Scientist: How can a helical binder cover a surface where methionines and a tryptophan lie among acidic and basic side chains? That is the problem at this site on a bacterial TetR family transcriptional regulator.

The target sequence is: MTRGRPRNFDKTQALDTALHLFWRHGYEGTSIALLAEAIGVKAPSLYAAFGNKEDLFLQAIERYAEVNGHIYHDALQKETVHEVVESILAGEVELITRRGSPNGCLMIQGALVTSPESEKICKMMAKMRGMAEGWIAKRFERAKQEGDLPPDCDPKSLACYLMTINSGLAVQAKSGASKKQLLKVVDLILKSWPEPGKKIPSTVRQAS

The starting minibinder, 77 residues long, is: GLTEEELRGEARRFLILAVVRVARLEVMRESAESEESVEEYERHRRDFKREFNRKYRELSPYGDRELFDELERKLMA

Predicted starting complex, target first:
């Protein structure tokens, strides 16, 4: 009988390995077998350390948020909307194109496609994105009251617009767009961002 | 004891963790259909609410008070 010697099990390193697999392949695309192989342990050791696959994914999401969550919190503390938007978009581009990490954003691509087994995970991820959108909307409401946004803007729609751009940037990064390309998109968005004292242009073109 | 700077760091880290935990709890609540799943949700909620209340008292002076209050409201709902 051959009993494999357990590898030196660094739980933090194992969690970072799992995080990168989930980031690259998503929840559905990452099997326990793949996780065990990549971490260098047998499946019982994973279960003992982390629980089931859902528990491990949630711990990976907590780790991802711990390492990267400052992007939103720090940006929302900036004095002007322009600085807030610039900080969020530039921070996102850095994150989604970071060398040594998978391209794209775990919070978007980690659990976008559903199955019955992953439905709760996908709902949780959507709720987290919705919370971030809500924080941005609240910040924009303050900016509107302070005169840092046009008086006729809708802060909720503007927050949704920003989150839509961020999601698009992440998808483009996952598809191979370079940091340089994505920063050009950010520049275009910043140049067109609503400015104080100007009406929001009507963007709805009437049907001919 | 921890310095003020260290306490601010801990407040930030806890708030980020708490966002994840609150999101999970909301999904558990919405998906609870059986008596067993409702009891499981309530147990997890009570356990985290206890930890959250302790951290709120300890850390809210050093962190984003509005976010602490938002998460508290979600846990009470």
């Amino acid at each position: 009988m051959t009993r494999g010697r357990p590898r030196n099990f660094d739980k933090t390193q194992a969690l970072d390995t799992a995080l990168h697999l989930f980031w690259r392949h998503g929840y559905e695309g990452t099997s326990i077998a793949l996780l065990a192989e990549a971490i260098g342990v047998k499946a019982p050791s994973l279960y003992a350390a982390f629980g089931n696959k859902e528990d491990l994914f949630l711990q990976a999401i907590e780790r991802y948020a711990e390492v990267n969550g400052h992007i939103y919190h720090d940006a929302l503390q900036k004095e002007t909307v322009h600085e807030v938007v610039e900080s969020i978009l530039a921070g996102e581009v850095e994150l989604i194109t970071r060398r040594g990490s998978p391209n794209g954003c775990l919070m978007i691509q980690g659990a976008l496609v559903t199955s019955p087994e992953s439905e709760k995970i996908c709902k949780m991820m959507a709720k987290m994105r919705g919370m971030a959108e809500g924080w941005i909307a609240k910040r924009f409401e303050r900016a509107k009251q302070e005169g840092d946004l046009p008086p006729d803007c809708d802060p909720k729609s503007l927050a949704c617009y920003l989150m839509t751009i961020n999601s698009g940037l992440a998808v483009q990064a996952k598809s191979g767009a370079s940091k340089k390309q994505l920063l050009k998109v950010v520049d275009l968005i910043l140049k067109s961002w609503p400015e104080p004292g100007k009406k929001i242009p009507s963007t709805v073109r009437q049907a001919s | 004891g921890l310095t003020e700077e260290e306490l601010r760091g801990e407040a930030r880290r806890f708030l980020i963790l708490a966002v994840v935990r609150v999101a999970r709890l909301e999904v558990m609540r919405e998906s609870a259909e059986s008596e067993e799943s409702v009891e499981e949700y309530e147990r997890h909620r009570r356990d985290f609410k206890r930890e959250f209340n302790r951290k709120y008292r300890e850390l809210s002076p050093y962190g984003d008070r509005e976010l602490f209050d938002e998460l508290e409201r979600k846990l009470m709902a």

Colleague: It has to fit the greasy patches while accommodating the charges around them. All structures and binding effects discussed here come from computation rather than measurement.

Scientist: What does R21L do, in the binder's first helix?

Colleague: Computed binding holds steady. Binder Arg21 forms a salt bridge with target Glu62, which leucine only grazes, so that bridge seems dispensable. The start remains the running best, since only improvements are carried forward.

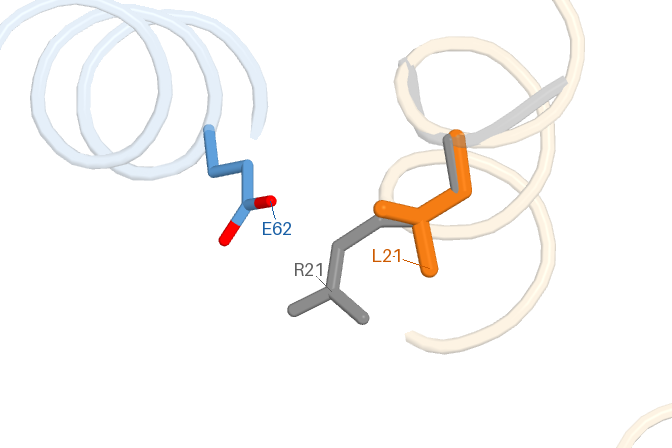
R21L beside target Glu62, with the old side chain gray, the new one orange and target residues blue. These views use one predicted model apiece and draw its polar contacts as dashes; only those that persist from model to model count as bonds in the text.

Scientist: And K74M, in the third helix?

Colleague: It is predicted to be harmless, without being helpful. Both side chains rest against target Met131, suggesting that lysine's hydrocarbon stem matters more here than its charge.

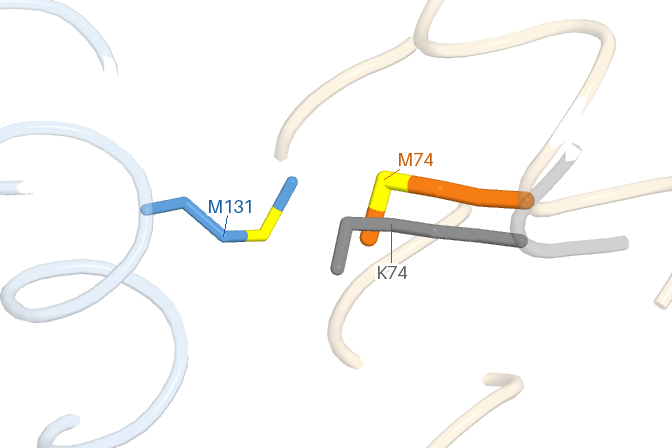
K74M beside target Met131.

Scientist: What about E30M, in the first helix?

Colleague: That is expected to reduce affinity. Binder Glu30 pairs with target Lys127, whereas neutral methionine hardly reaches it. Losing the salt bridge is the likely cost.

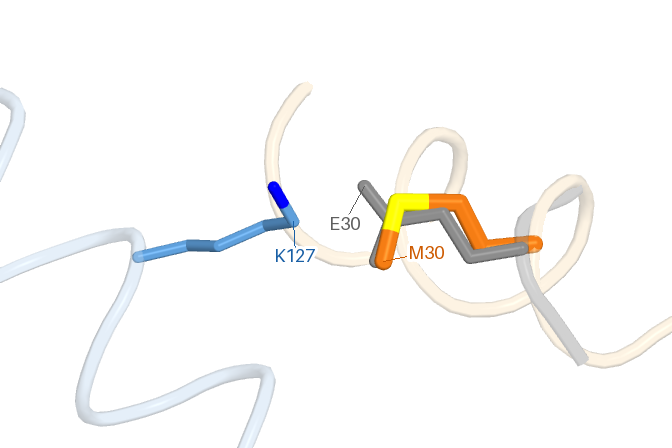
E30M beside target Lys127.

Scientist: How does E66F fare, in the third helix?

Colleague: It is predicted to destabilize the complex. Binder Glu66 gives up its salt bridge to target Lys138, and phenylalanine finds no lasting partner. The binder also sits differently, so the bridge may be only part of the explanation.

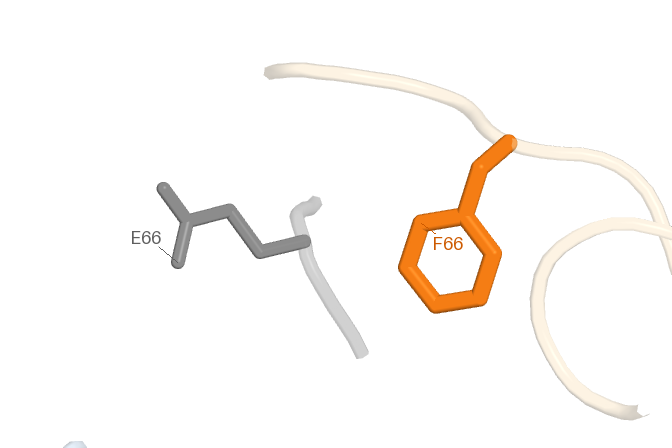
E66F, with the old binder overlaid on the new pose and no target residue near enough to draw.

Scientist: And its neighbour, L67I?

Colleague: Computed binding goes up, making this the running best. Like leucine, isoleucine lies against target Trp135, but it branches nearer the backbone and may fit the ring better. Elsewhere, binder Arg13 meets target Glu66, and binder Arg73 approaches the similarly charged target Lys138. These contacts don't settle the cause.

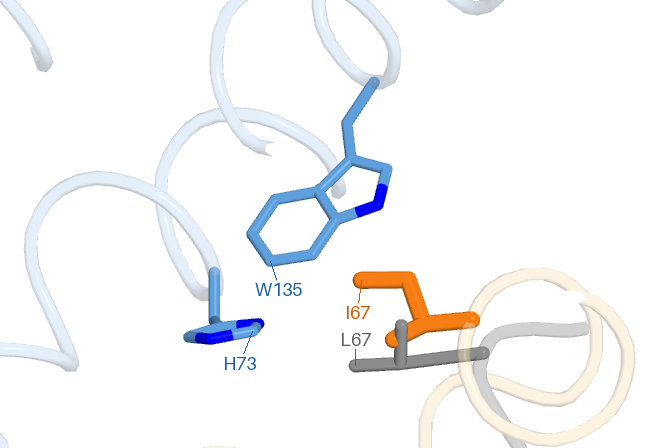
L67I with target His73 and Trp135.

Scientist: What happens with V27Y, in the first helix?

Colleague: The design is far less likely to bind, by the model. Binder Val27 nestles among target Lys120, Lys123, Met124 and Lys127, while tyrosine merely brushes Lys120. The binder shifts, its Ile16 leaving target Gly69 and its Ala23 leaving target Met128. The ring is probably too large for this niche.

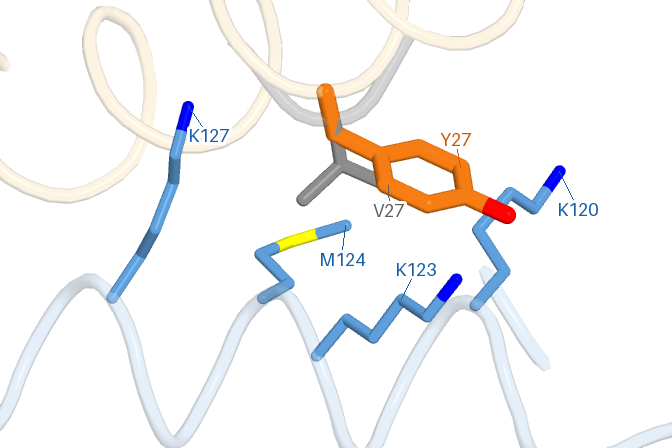
V27Y with target Lys120, Lys123, Met124 and Lys127.

Scientist: And I16G, earlier in that helix?

Colleague: It is expected to enhance affinity, and joins L67I in the running best. Binder Ile16 leans on target Ala65 and Gly69, while glycine scarcely meets Ala65. Binder Leu17 gains contact with target Glu66, though binder Val19 loses target Met131. Removing bulk may let the helices settle together, outweighing glycine's usual cost to a helix.

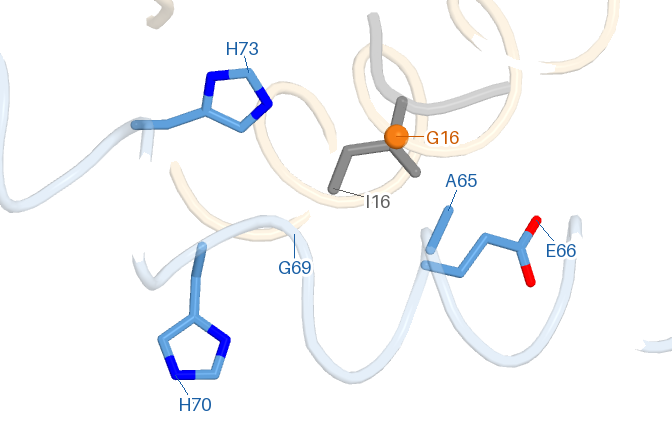
I16G with target Ala65, Glu66, Gly69, His70 and His73.

Scientist: What does the round with E26W show?

Colleague: Predicted affinity is about the same. Tryptophan keeps binder Glu26's packing against target Lys127 but loses the salt bridge. Binder Val19 regains target Met131 and binder Ile67 reaches target His73, perhaps compensating. The mutation is set aside.

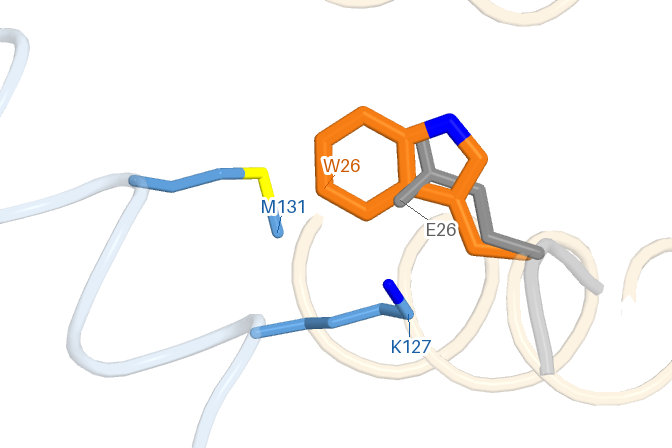
E26W with target Lys127 and Met131.

Scientist: And A23W, a helical turn away?

Colleague: That is predicted to be harmful. Binder Ala23 touches target Met128, and tryptophan extends to Leu58, Met124 and Met131 too. Despite further gains nearby, binder Val19 loses target Met128, and binder Glu26 loses its packing and salt bridge with target Lys127. The ring seems to make its contacts at its neighbours' expense.

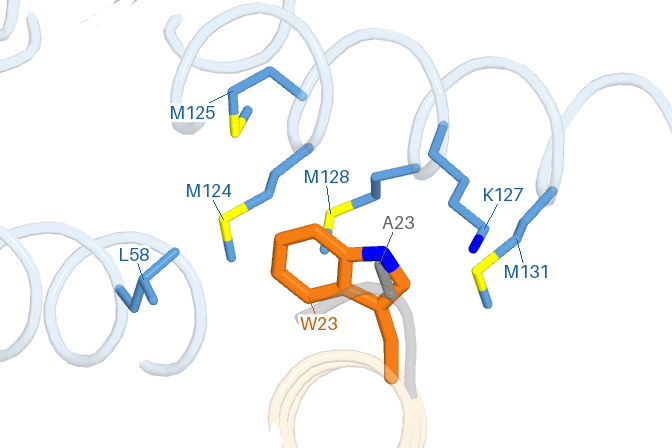
A23W with target Leu58, Met124, Met125, Lys127, Met128 and Met131.

Scientist: How about R13I, also in the first helix?

Colleague: Computed binding hardly moves, so arginine stays. Either side chain lies against target Glu66, which suggests that this contact needs no positive charge.

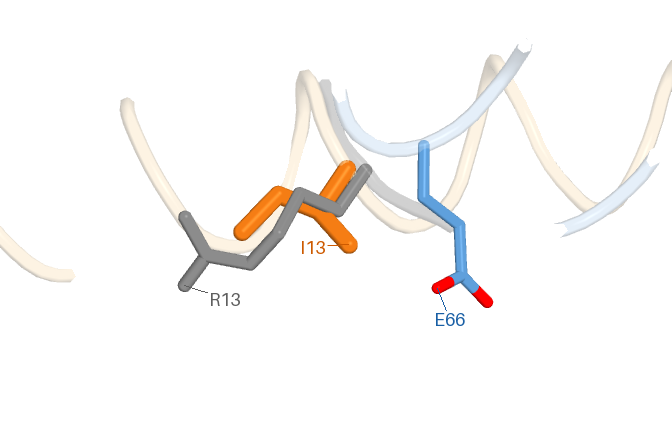
R13I beside target Glu66.

Scientist: And R24H, further along?

Colleague: The model finds it about as likely to bind, and it is not kept. Histidine lacks binder Arg24's salt bridge to target Asp55, but retains target Leu58 and adds Met124. Packing may offset the lost charge pair.

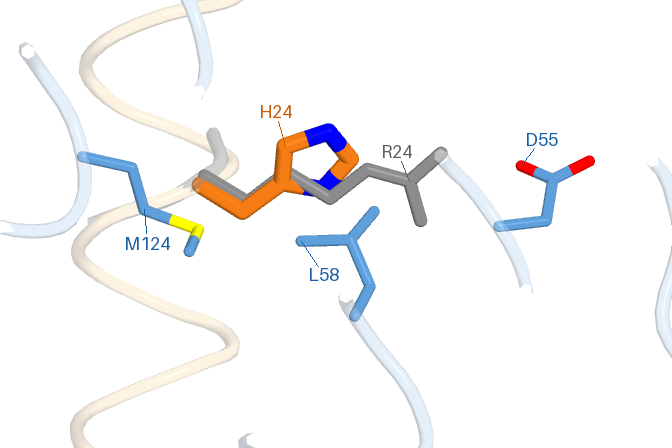
R24H with target Asp55, Leu58 and Met124.

Scientist: What of D64N, in the loop before the third helix?

Colleague: It is predicted to stabilize the complex, and enters the running best. Binder Asp64 hydrogen-bonds to target Gln77. Asparagine rests against Gln77 and hydrogen-bonds to the backbone of target His73, plausibly because its amide can donate a hydrogen bond where a carboxylate cannot. Binder Glu66 also gains a salt bridge to target Arg142, and binder Ile67 meets target His73.

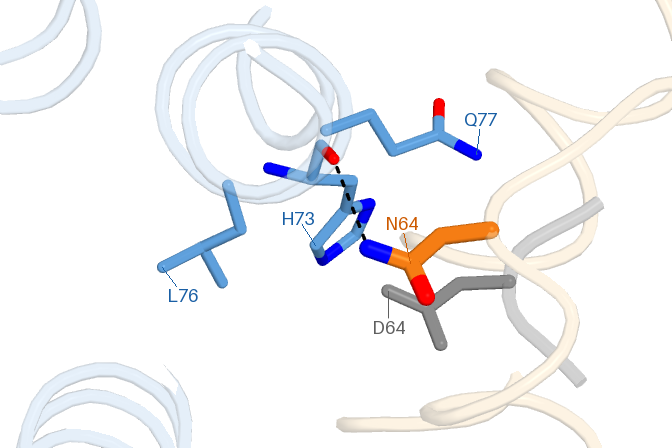
D64N with target His73, Leu76 and Gln77.

Scientist: Back in the first helix, what does L17R do?

Colleague: It is predicted to be neutral, so leucine stays. Binder Leu17 already touches target Glu66. Arginine adds a salt bridge there and reaches target Glu62, but the cost of stripping water from those charges may cancel the benefit.

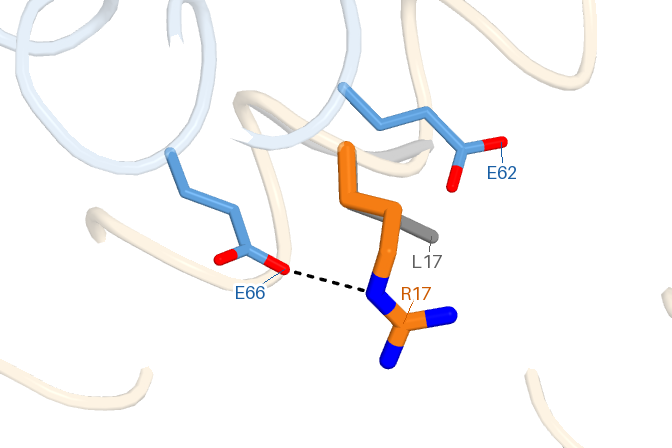
L17R with target Glu62 and Glu66.

Scientist: And E30M again, on this running best?

Colleague: This time computed binding is essentially unchanged, and glutamate is retained. The bridge to target Lys127 disappears again, and methionine has no consistent partner. Binder Ala23 takes over from Val27 against that lysine, while binder Val19 picks up target Met131. This repacking may cushion the loss, so the bridge's value appears to depend on context.

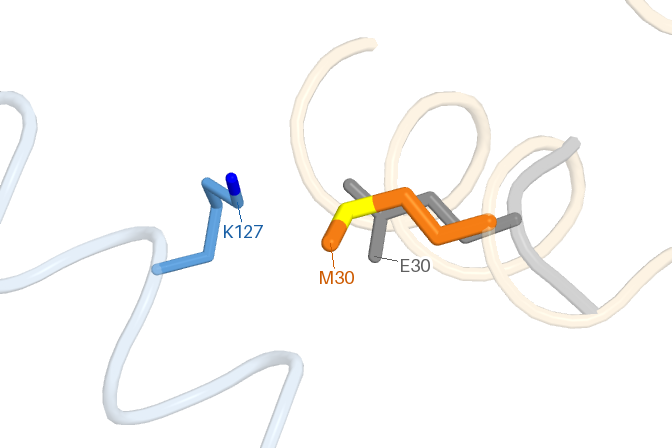
E30M beside target Lys127.

Scientist: What about V20L, in the middle of that helix?

Colleague: Computed binding goes down. Binder Val20 fits against target Ile61, Glu62 and Met128. Leucine keeps those and adds Met124, but binder Arg21 loses its packing against target Glu62. The longer side chain probably crowds an already filled space.

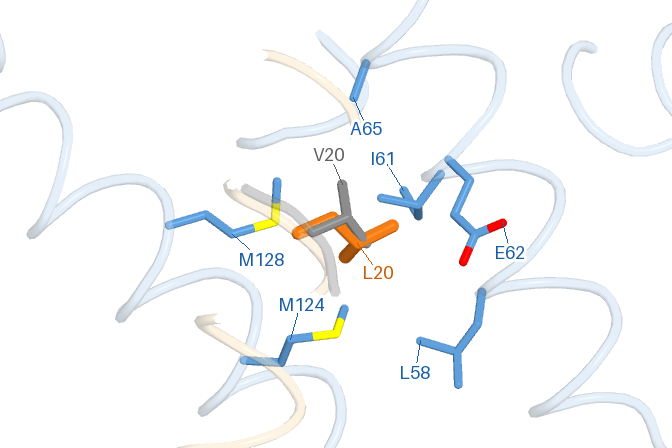
V20L with target Leu58, Ile61, Glu62, Ala65, Met124 and Met128.

Scientist: And R65M, in the third helix?

Colleague: No real change in affinity is expected, and the running best stands. Neither side chain holds a contact with the target, which likely explains the indifference.

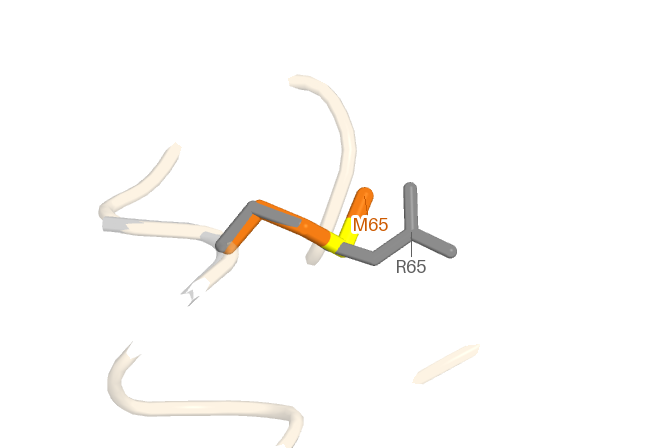
R65M, with no target residue near enough to draw.

Scientist: Which design comes out best overall?

Colleague: The one carrying I16G/D64N/L67I. By the model, it is far more likely to bind than the start, and its interface is predicted with confidence.

Its sequence is: GLTEEELRGEARRFLGLAVVRVARLEVMRESAESEESVEEYERHRRDFKREFNRKYRELSPYGNREIFDELERKLMA

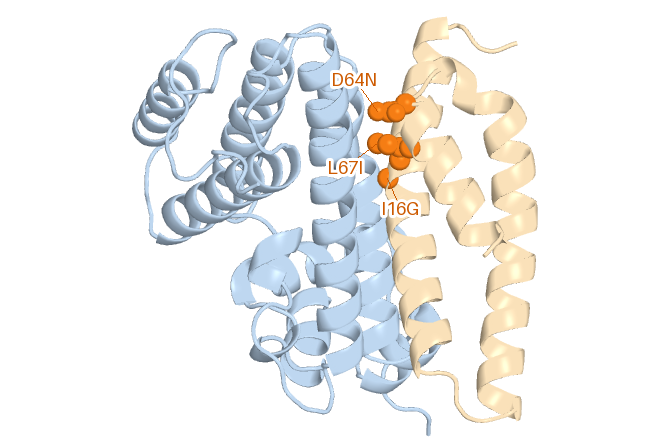
The whole final complex, with the target pale blue, the binder pale orange and the side chains changed by I16G/D64N/L67I as orange spheres.

Scientist: So what does this target want from a binder?

Colleague: The predictions favor compact nonpolar side chains along the first helix, with binder Val20, Ala23 and Val27 covering the patch around target Met124 and Met128, and glycine over isoleucine at binder position 16. Binder Val19 and Ile67 lie against target Trp135, which hydrogen-bonds to binder Glu70. In the loop, they favor an amide at position 64 that can reach the target's backbone.

Around this core, binder Arg12, Glu30 and Glu66 pair with target Asp74, Lys127 and Arg142, respectively. The predictions favor keeping binder position 66 acidic and, depending on context, position 30, while tolerating the individual charge changes tried at 13, 17, 21, 24, 26 and 74. What they discourage is extra bulk at binder positions 20, 23 and especially 27, even when a larger side chain touches more of the target.